# Side-chain replacements in a nanobody modelled against a YEATS domain-containing protein

Target, a YEATS domain-containing protein from Myxococcota (possibly a single domain of it): MTVRSEFVRSGEGKIRYRRVRAGGMEHYNVRVYVDGSDEELRRVEAVTYELHPSFRNPVHRQTNRASQFELTLWVWGMFDIEVEFELVDGGRARTRYYLRFSLPEDTGDNYVEVPVARQLEK

Starting nanobody: QVQLVESGGGLVQAGGSLRLSCAASRSLSRYAVVGWYRQAPGKQRELVADIYYNGITIYADSVKGRFTIARDNAKNTAYLQMNSLKPEDTAVYYCNALHHDDFGNELWGQGTQVTVSS

Folding the sequences together gives this model.
């Protein structure tokens, strides 16, 4: 089994993005997950993702096997993620995953903005 | 608790220069982006410049080529070098910082006045 990532797409298959502030970089919606057979995933109890230190909350422990232990993120850059597997037999394994994505050329139809719920005022 | 304190503002003649500093009380390296905003009387606050943890910079069109942003994580300080100042640059300048996962939960400084006389 391996760690993978992909864009979280809208119902129309569009890449989801948002701007946190005017003039800033776009943040893209991605999921990070464990790709493996059902047998392999049944051997995993939890997956802990440690993100870049620039995150306020960089440590995320995921226990939902049905979602392949997914973590969804809004990111603008690429960085190493430290990944720890807790196995059902009490074993532990660690790996490093470099979060990377390529942005396809904007056709006017393949991206959708997801508004940030909070506005800056004053 | 991290605090941002701006300094280096003041009165300067058109064509002059100022260097603003933003001192963080702790670990500036924990912030994905540090930036400068400004607000002139009767106007909305606007982005001036951002610098990201990986060194990417963004500038407002009105300041490109005149202003330079830098961060020194070892000194927990960010800088805005402002050259070729114009009366239109007159504003209160605010330092700002965000974590990668912040959505409107920014850390702000108190502001420093920059006044450019003609």
């Amino acid at each position: 089994m391996t760690v993978r990532s992909e864009f979280v797409r809208s119902g129309e298959g569009k890449i989801r993005y948002r701007r946190v502030r005017a003039g800033g970089m776009e943040h893209y919606n991605v999921r990070v997950y464990v790709d493996g057979s059902d047998e392999e995933l049944r051997r995993v109890e939890a997956v802990t993702y440690e993100l870049h230190p620039s995150f306020r909350n960089p440590v995320h422990r995921q226990t939902n096997r049905a979602s392949q232990f997914e973590l969804t993120l809004w990111v603008w850059g690429m960085f190493d993620i430290e990944v720890e597997f807790e196995l059902v037999d009490g074993g532990r394994a660690r790996t490093r995953y470099y979060l990377r994505f390529s942005l396809p050329e904007d056709t006017g139809d393949n991206y959708v903005e997801v508004p940030v719920a909070r506005q800056l005022e004053k | 608790q991290v605090q941002l304190v701006e300094s280096g503002g003041g009165l300067v003649q058109a064509g002059g220069s100022l260097r603003l500093s933003c001192a963080a009380s702790r670990s500036l390296s924990r912030y994905a982006v540090v930036g400068w905003y400004r607000q002139a009387p009767g106007k909305q606050r606007e982005l001036v410049a951002d610098i990201y943890y990986n060194g990417i910079t963004i500038y407002a069109d009105s300041v490109k080529g005149r202003f330079t942003i830098a961060r020194d994580n070892a000194k927990n300080t960010a800088y805005l070098q402002m050259n070729s100042l114009k009366p239109e640059d007159t504003a209160v300048y605010y330092c700002n910082a965000l974590h990668h996962d912040d959505f409107g939960n920014e850390l702000w400084g108190q502001g420093t006045q920059v006044t450019v006389s003609s």

The site comprises target loops around R21–M25, H52–N57, W76–M78 and V116, with neighbouring strand residues including R18, H27, W74 and F79. The nanobody meets it mainly through CDR2, CDR3 and part of its framework. All structures and binding effects here are model predictions, and experiments could show otherwise. Numbering is sequential along each chain, not by an antibody scheme. Replacements are always in the binder, and each candidate is built on and compared with the best design so far.

1. R30N with D101E is predicted to bind far worse. In CDR3, D101 lies against target F55 and R56 and hydrogen-bonds to the backbone of R56 and N57, whereas R30 in CDR1 only brushes that loop. Glutamate's extra length may misplace the carboxylate, but the candidate has no reliable binding pose in which to check this.

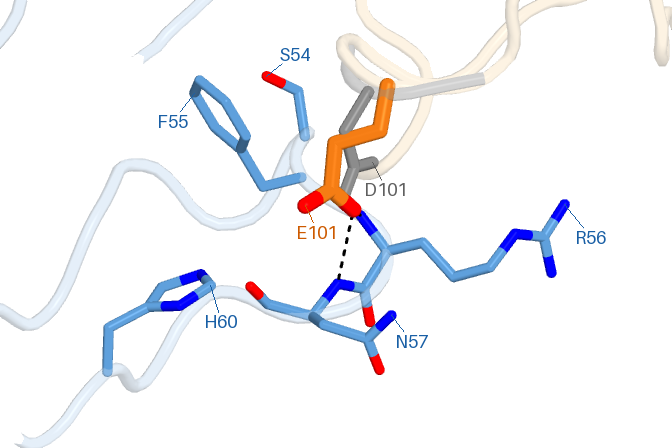
D101E beside target F55, R56 and N57, with the old side chain gray, the new one orange and target residues blue. Throughout, dashed lines are the polar contacts of just the one model drawn; a bond that most other predictions lack is treated as absent in the text.

2. Predicted binding by the R30Y, H99Q variant trails that of the best design so far. In CDR3, H99 hydrogen-bonds to the backbone of target S54 and rests on F55 and R56; glutamine keeps only the R56 contact. Y30 stays as peripheral as the arginine, so the loss of histidine's contacts is the likelier cause.

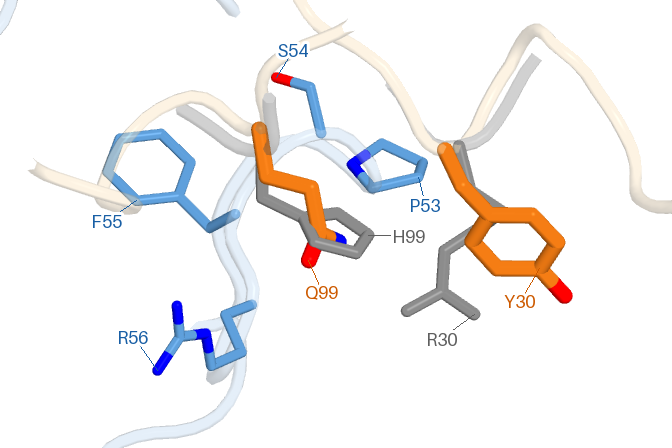
H99Q and R30Y with target P53, S54, F55 and R56.

3. N54F with H100Q probably gives a better binder, according to the prediction. In CDR2, N54 touches only target W76, while phenylalanine also covers M25 and G77, plausibly burying more nonpolar surface. In CDR3, Q100 keeps histidine's hydrogen bonds to target S54 and gives up F79. It bonds to the backbone of W76 instead of the side chain, and its own backbone bonds to target H27. The individual contributions are unresolved, and both replacements are carried forward.

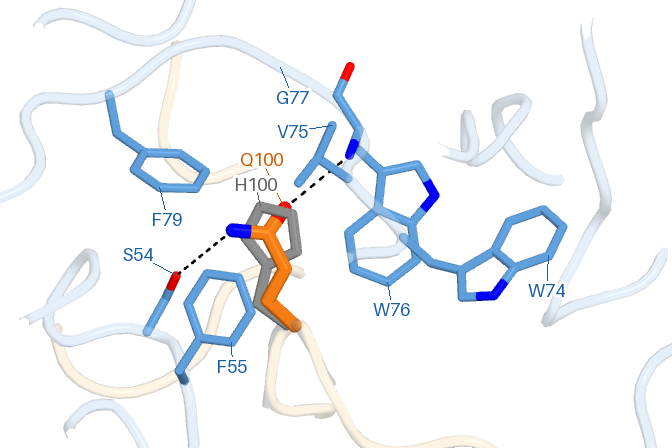
H100Q among target S54, F55, W76 and F79.

4. For H99Y with F103Q, the predicted call is far worse. Tyrosine still lies on target S54, F55 and R56 but lacks histidine's bond to the S54 backbone. Further along CDR3, F103 covers target R18, V20, H27 and W74, and glutamine exchanges all this for a hydrogen bond to R18. Either change could be responsible.

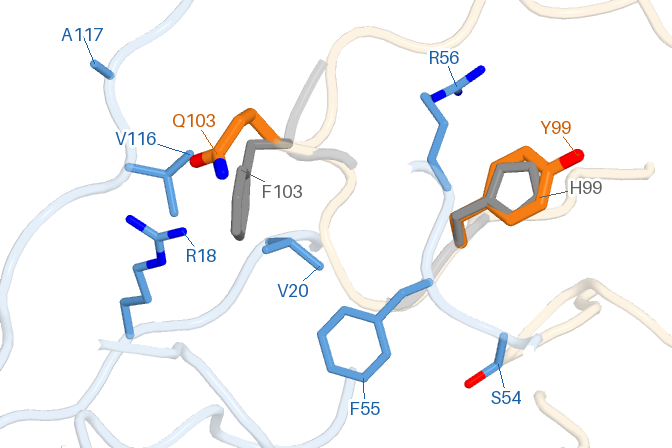
F103Q and H99Y with target R18, V20, S54, F55 and R56.

5. Modelled binding by the D50T, H99Y variant falls far behind. D50 in CDR2 forms a salt bridge with target R21, which the neutral threonine hardly reaches, and framework Y37 loses its hydrogen bond to the same arginine. Y99 again misses the target S54 backbone bond, so polar anchors disappear on separate loops.

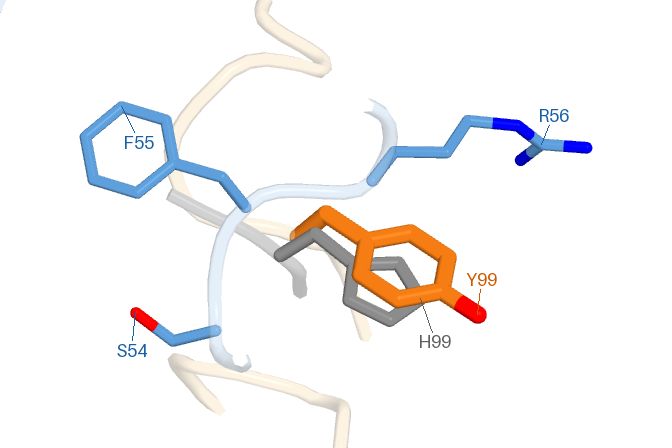
H99Y against target S54, F55 and R56.

6. D50T with E106P is also expected to make a much poorer binder. The salt bridge and the Y37 bond to target R21 vanish again, leaving T50 grazing G23. E106 in CDR3 has only a faint contact with R21, and proline has no lasting one. Lost charge pairing is a plausible cause, though proline may also constrain the loop.

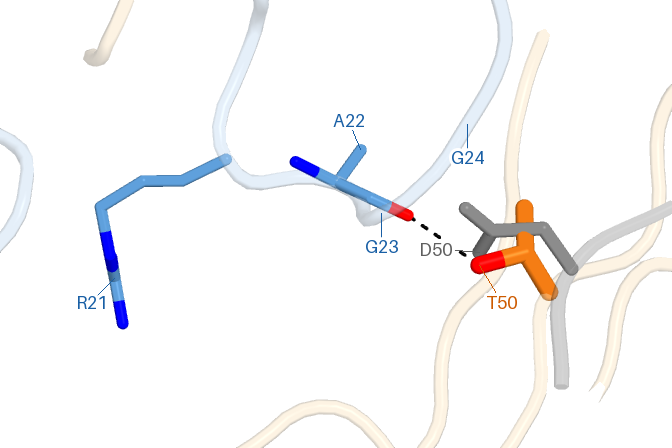
D50T beside target R21, A22, G23 and G24.

7. R30G with G35E, both in CDR1, draws a prediction of worse binding. In the best design so far, R30 hydrogen-bonds to the backbone of target P53, which glycine cannot reach. E35 creates a salt bridge to target R21 where glycine scarcely touched it, but binder V33 and Y37 lose contacts with that arginine. The new charge pair may displace existing interactions more than it adds to them.

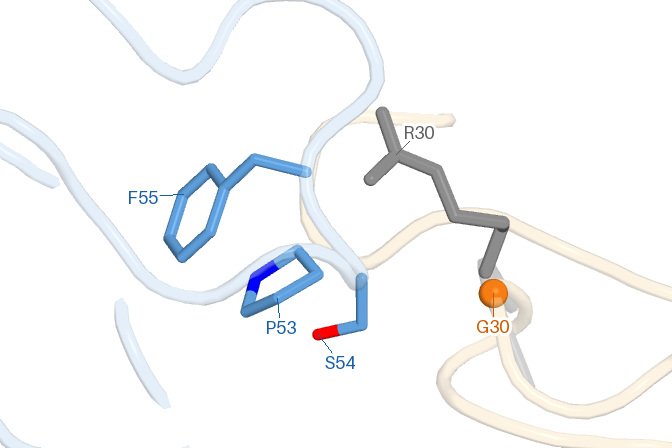
R30G near target P53, S54 and F55.

8. Computed binding by the D50S, N105I variant lags behind the best design so far. Serine, like threonine, gives up the salt bridge to target R21. N105 in CDR3 only skims target R56, and isoleucine finds no stable partner. Every candidate lacking D50 fares worse, which suggests that a hydroxyl cannot stand in for its charge.

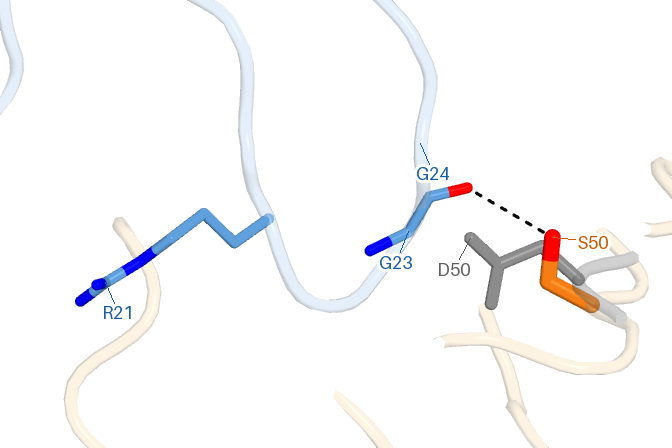
D50S with target R21, G23 and G24.

9. V33I with D102N is predicted to be a much weaker binder. V33 in CDR1 fits against target R21 and W76, yet the larger isoleucine only brushes R21 and H27. In CDR3, D102 pairs with target R56, and the uncharged asparagine forfeits that salt bridge. Both replacements look conservative, but each removes a specific interaction.

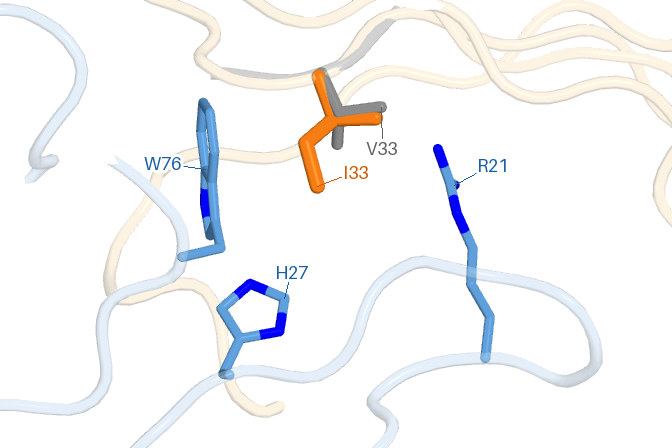
V33I among target R21, H27 and W76.

10. For H99Q with F103L, the computed verdict is far worse. The replacements remove the histidine bonded to the target S54 backbone and the ring lying over R18, V20, H27 and W74. No dependable pose emerges, so the new contacts are unknown, although every candidate lacking H99 loses ground.

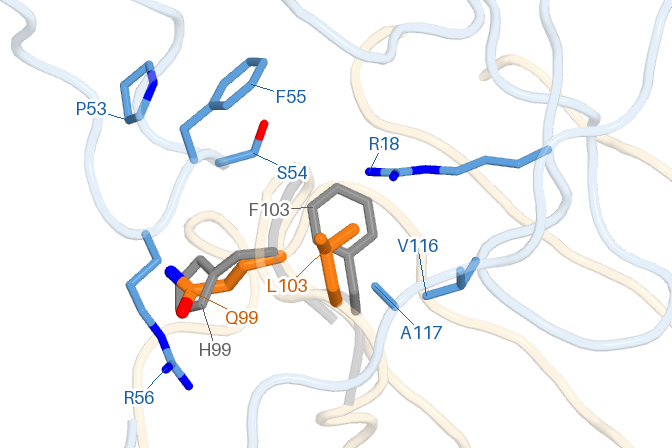
F103L and H99Q with target R18, S54, F55 and R56.

11. Predicted binding by the Y53W, F103Q variant resembles that of the best design so far. In CDR2, Y53 rests on target H52 and bonds to the M78 backbone. Tryptophan instead bonds to H52 and spreads over W76, G77 and F79. Q103 again trades broad packing for contact with target R18. Either the larger ring at 53 offsets that trade, or F103 matters less than its contacts imply.

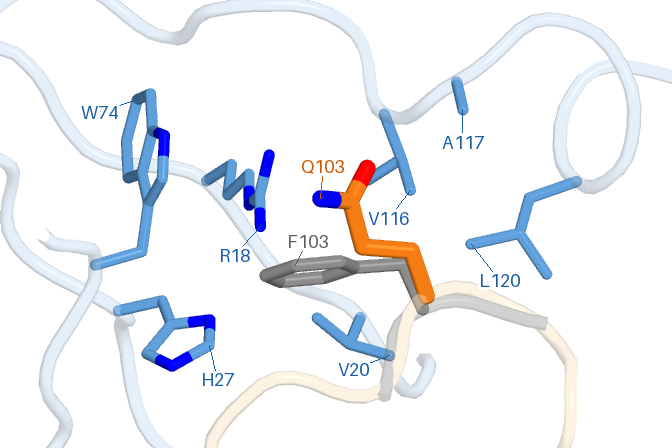
F103Q with target R18, V20, H27 and W74.

12. Y52P with D101Y probably makes a far worse binder, as modelled. Y52 in CDR2 packs against target M25 and W76 and bonds to the M25 backbone, a role proline is ill suited to fill. Y101 puts a bulky ring where aspartate bonds to the backbone of target R56 and N57. The candidate has no trustworthy pose, and neither replacement can be singled out.

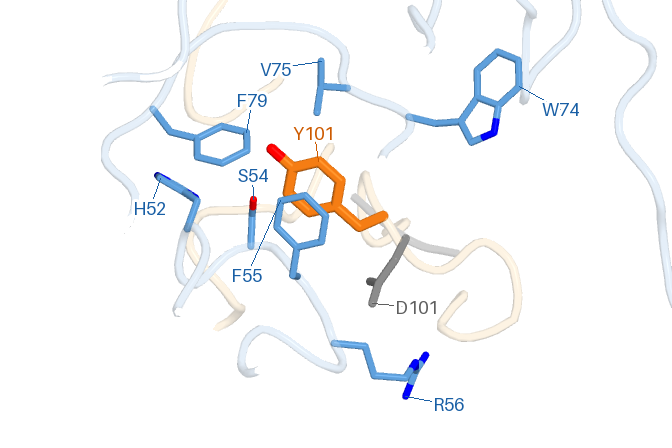
D101Y, laid onto the earlier design's pose, near target S54, F55 and R56.

13. Q100L with F103M receives a predicted call of far worse. Methionine touches the same target residues as phenylalanine. Leucine keeps the backbone-to-backbone bond with target S54 and packs well, but the side-chain bonds to S54 and W76 go, as does the backbone bond to H27. Position 100 therefore appears to need polar groups even among aromatic neighbours.

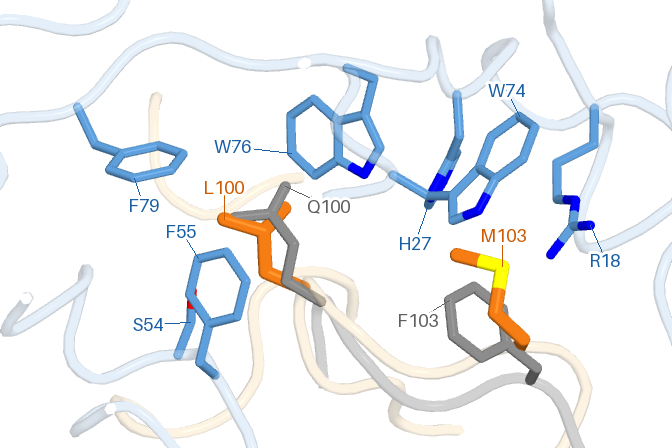
Q100L and F103M with target R18, H27, S54, F55, W74 and W76.

14. Modelled binding by the V33E, L98W variant drops far below the best design so far. V33 in CDR1 and L98 in CDR3 both nestle against target R21 and W76. Adding a charge and a large ring to this shared space may overcrowd it, but without a credible pose that remains conjecture.

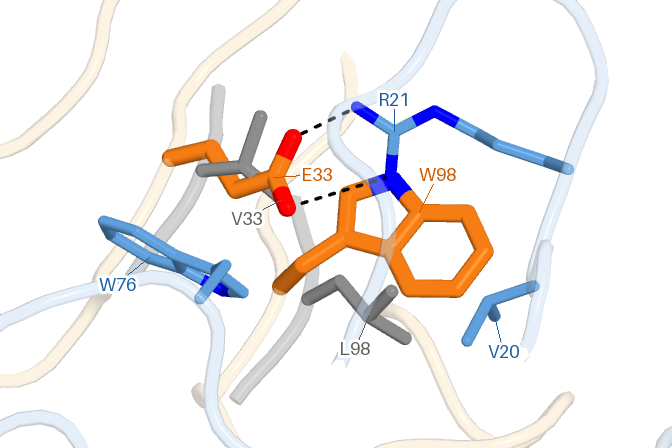
L98W and V33E beside target V20, R21 and W76.

15. I56R with F103V is expected to give a better binder. In CDR2, the new arginine lies on target M25 as isoleucine does. Valine withdraws from target R18, V20, H27 and W74 and touches V116 instead. The contacts do not explain the gain, but they suggest that broad packing at 103 is dispensable. Both replacements are carried forward.

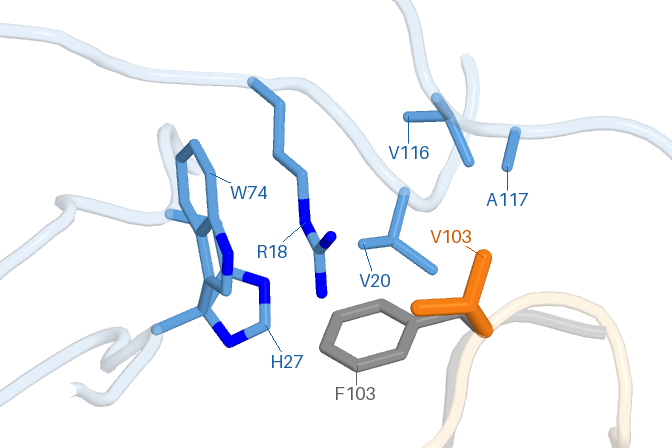
F103V with target R18, V20, H27, W74 and V116.

16. For Y53H with V103E, the prediction is worse binding. Y53 now packs on target H52 and G77 and bonds to the backbone of G77 and M78; the shorter histidine retains only H52. E103 keeps the target V116 contact and adds a salt bridge to R18, yet the pair still falls short, possibly because of the loss at 53.

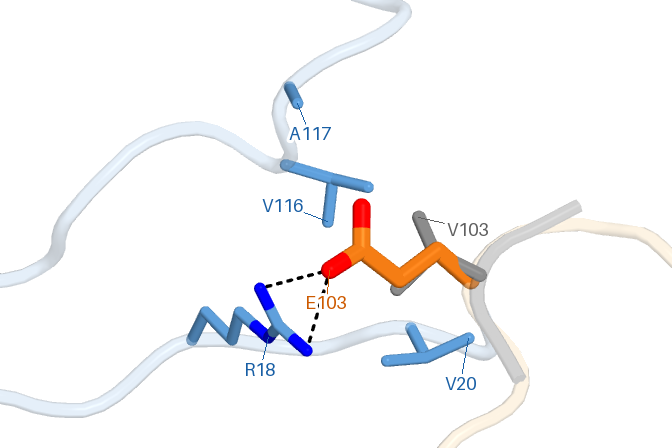
V103E near target R18, V20, V116 and A117.

17. Computed binding by the S29T, Y53L variant trails the best design so far by a wide margin. Position 29 in CDR1 stays marginal, although neighbouring R30 loses its hold on target P53. Leucine, like histidine, touches only target H52. Together with the tolerated tryptophan, this suggests that position 53 needs a ring large enough to reach target G77.

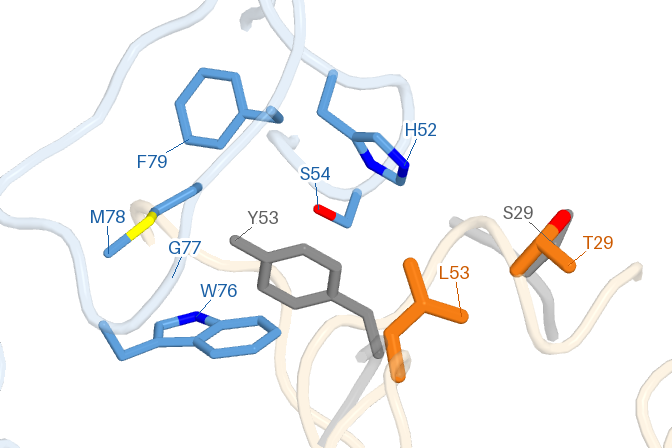
Y53L and S29T with target H52, S54, G77 and M78.

18. V103T with N105Q is probably a neutral change in predicted binding. Threonine resembles valine in shape and keeps the contact with target V116. Q105, like asparagine, only grazes target R56, and also brushes Q119. The interface changes little, and neither replacement is retained.

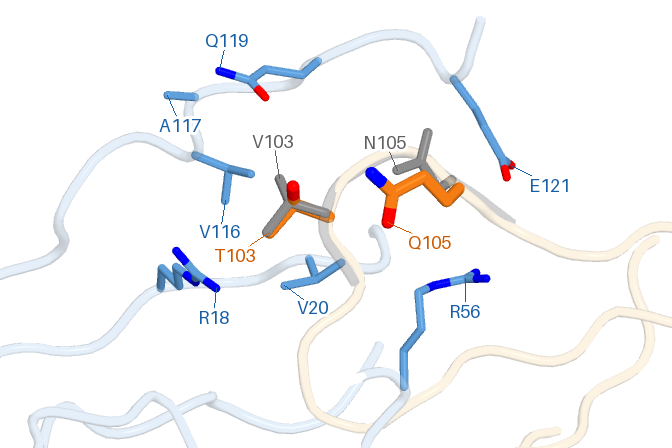
V103T and N105Q with target R18, R56, V116 and Q119.

The best design overall is candidate 15, carrying N54F, I56R, H100Q and F103V. It has a confidently modelled interface and is predicted to bind far better than the starting nanobody.

Final nanobody: QVQLVESGGGLVQAGGSLRLSCAASRSLSRYAVVGWYRQAPGKQRELVADIYYFGRTIYADSVKGRFTIARDNAKNTAYLQMNSLKPEDTAVYYCNALHQDDVGNELWGQGTQVTVSS

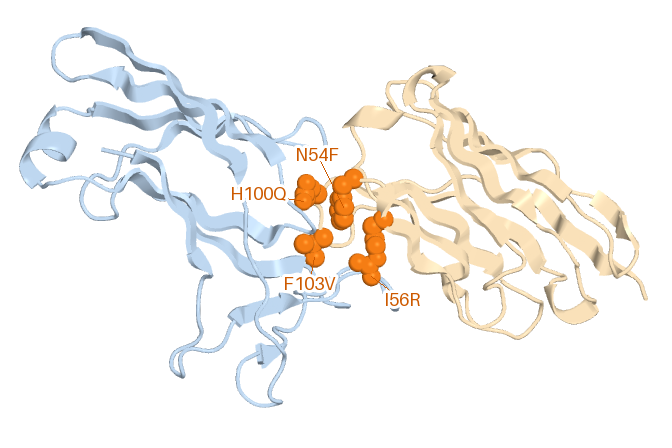
The whole final complex, with the target pale blue, the binder pale orange and side chains that differ from the start as orange spheres.

Because replacements come in pairs, preferences at single positions are inferences. Around target R21, the predictions favor the charge of binder D50, flanked by Y37 and N96, with compact nonpolar V33 and L98 spanning R21 and W76. Over target H52, M25 and W76–M78, they favor aromatic CDR2 residues: Y52, a large hydrogen-bonding ring at 53, and F54. Along target S54–N57, they favor closely fitted polar groups: binder R30, H99, Q100, D101 and D102, the last paired with target R56. Binder position 56 accommodates arginine against target M25, and a small branched valine or threonine suffices at 103.

The predictions weigh against neutralizing D50 or D102, replacing H99, enlarging D101, making position 100 purely nonpolar, shrinking Y53 or crowding positions 33 and 98. Neither candidate with an added salt bridge improves predicted binding, so the existing polar contacts appear more worth preserving than new charge pairs are worth adding.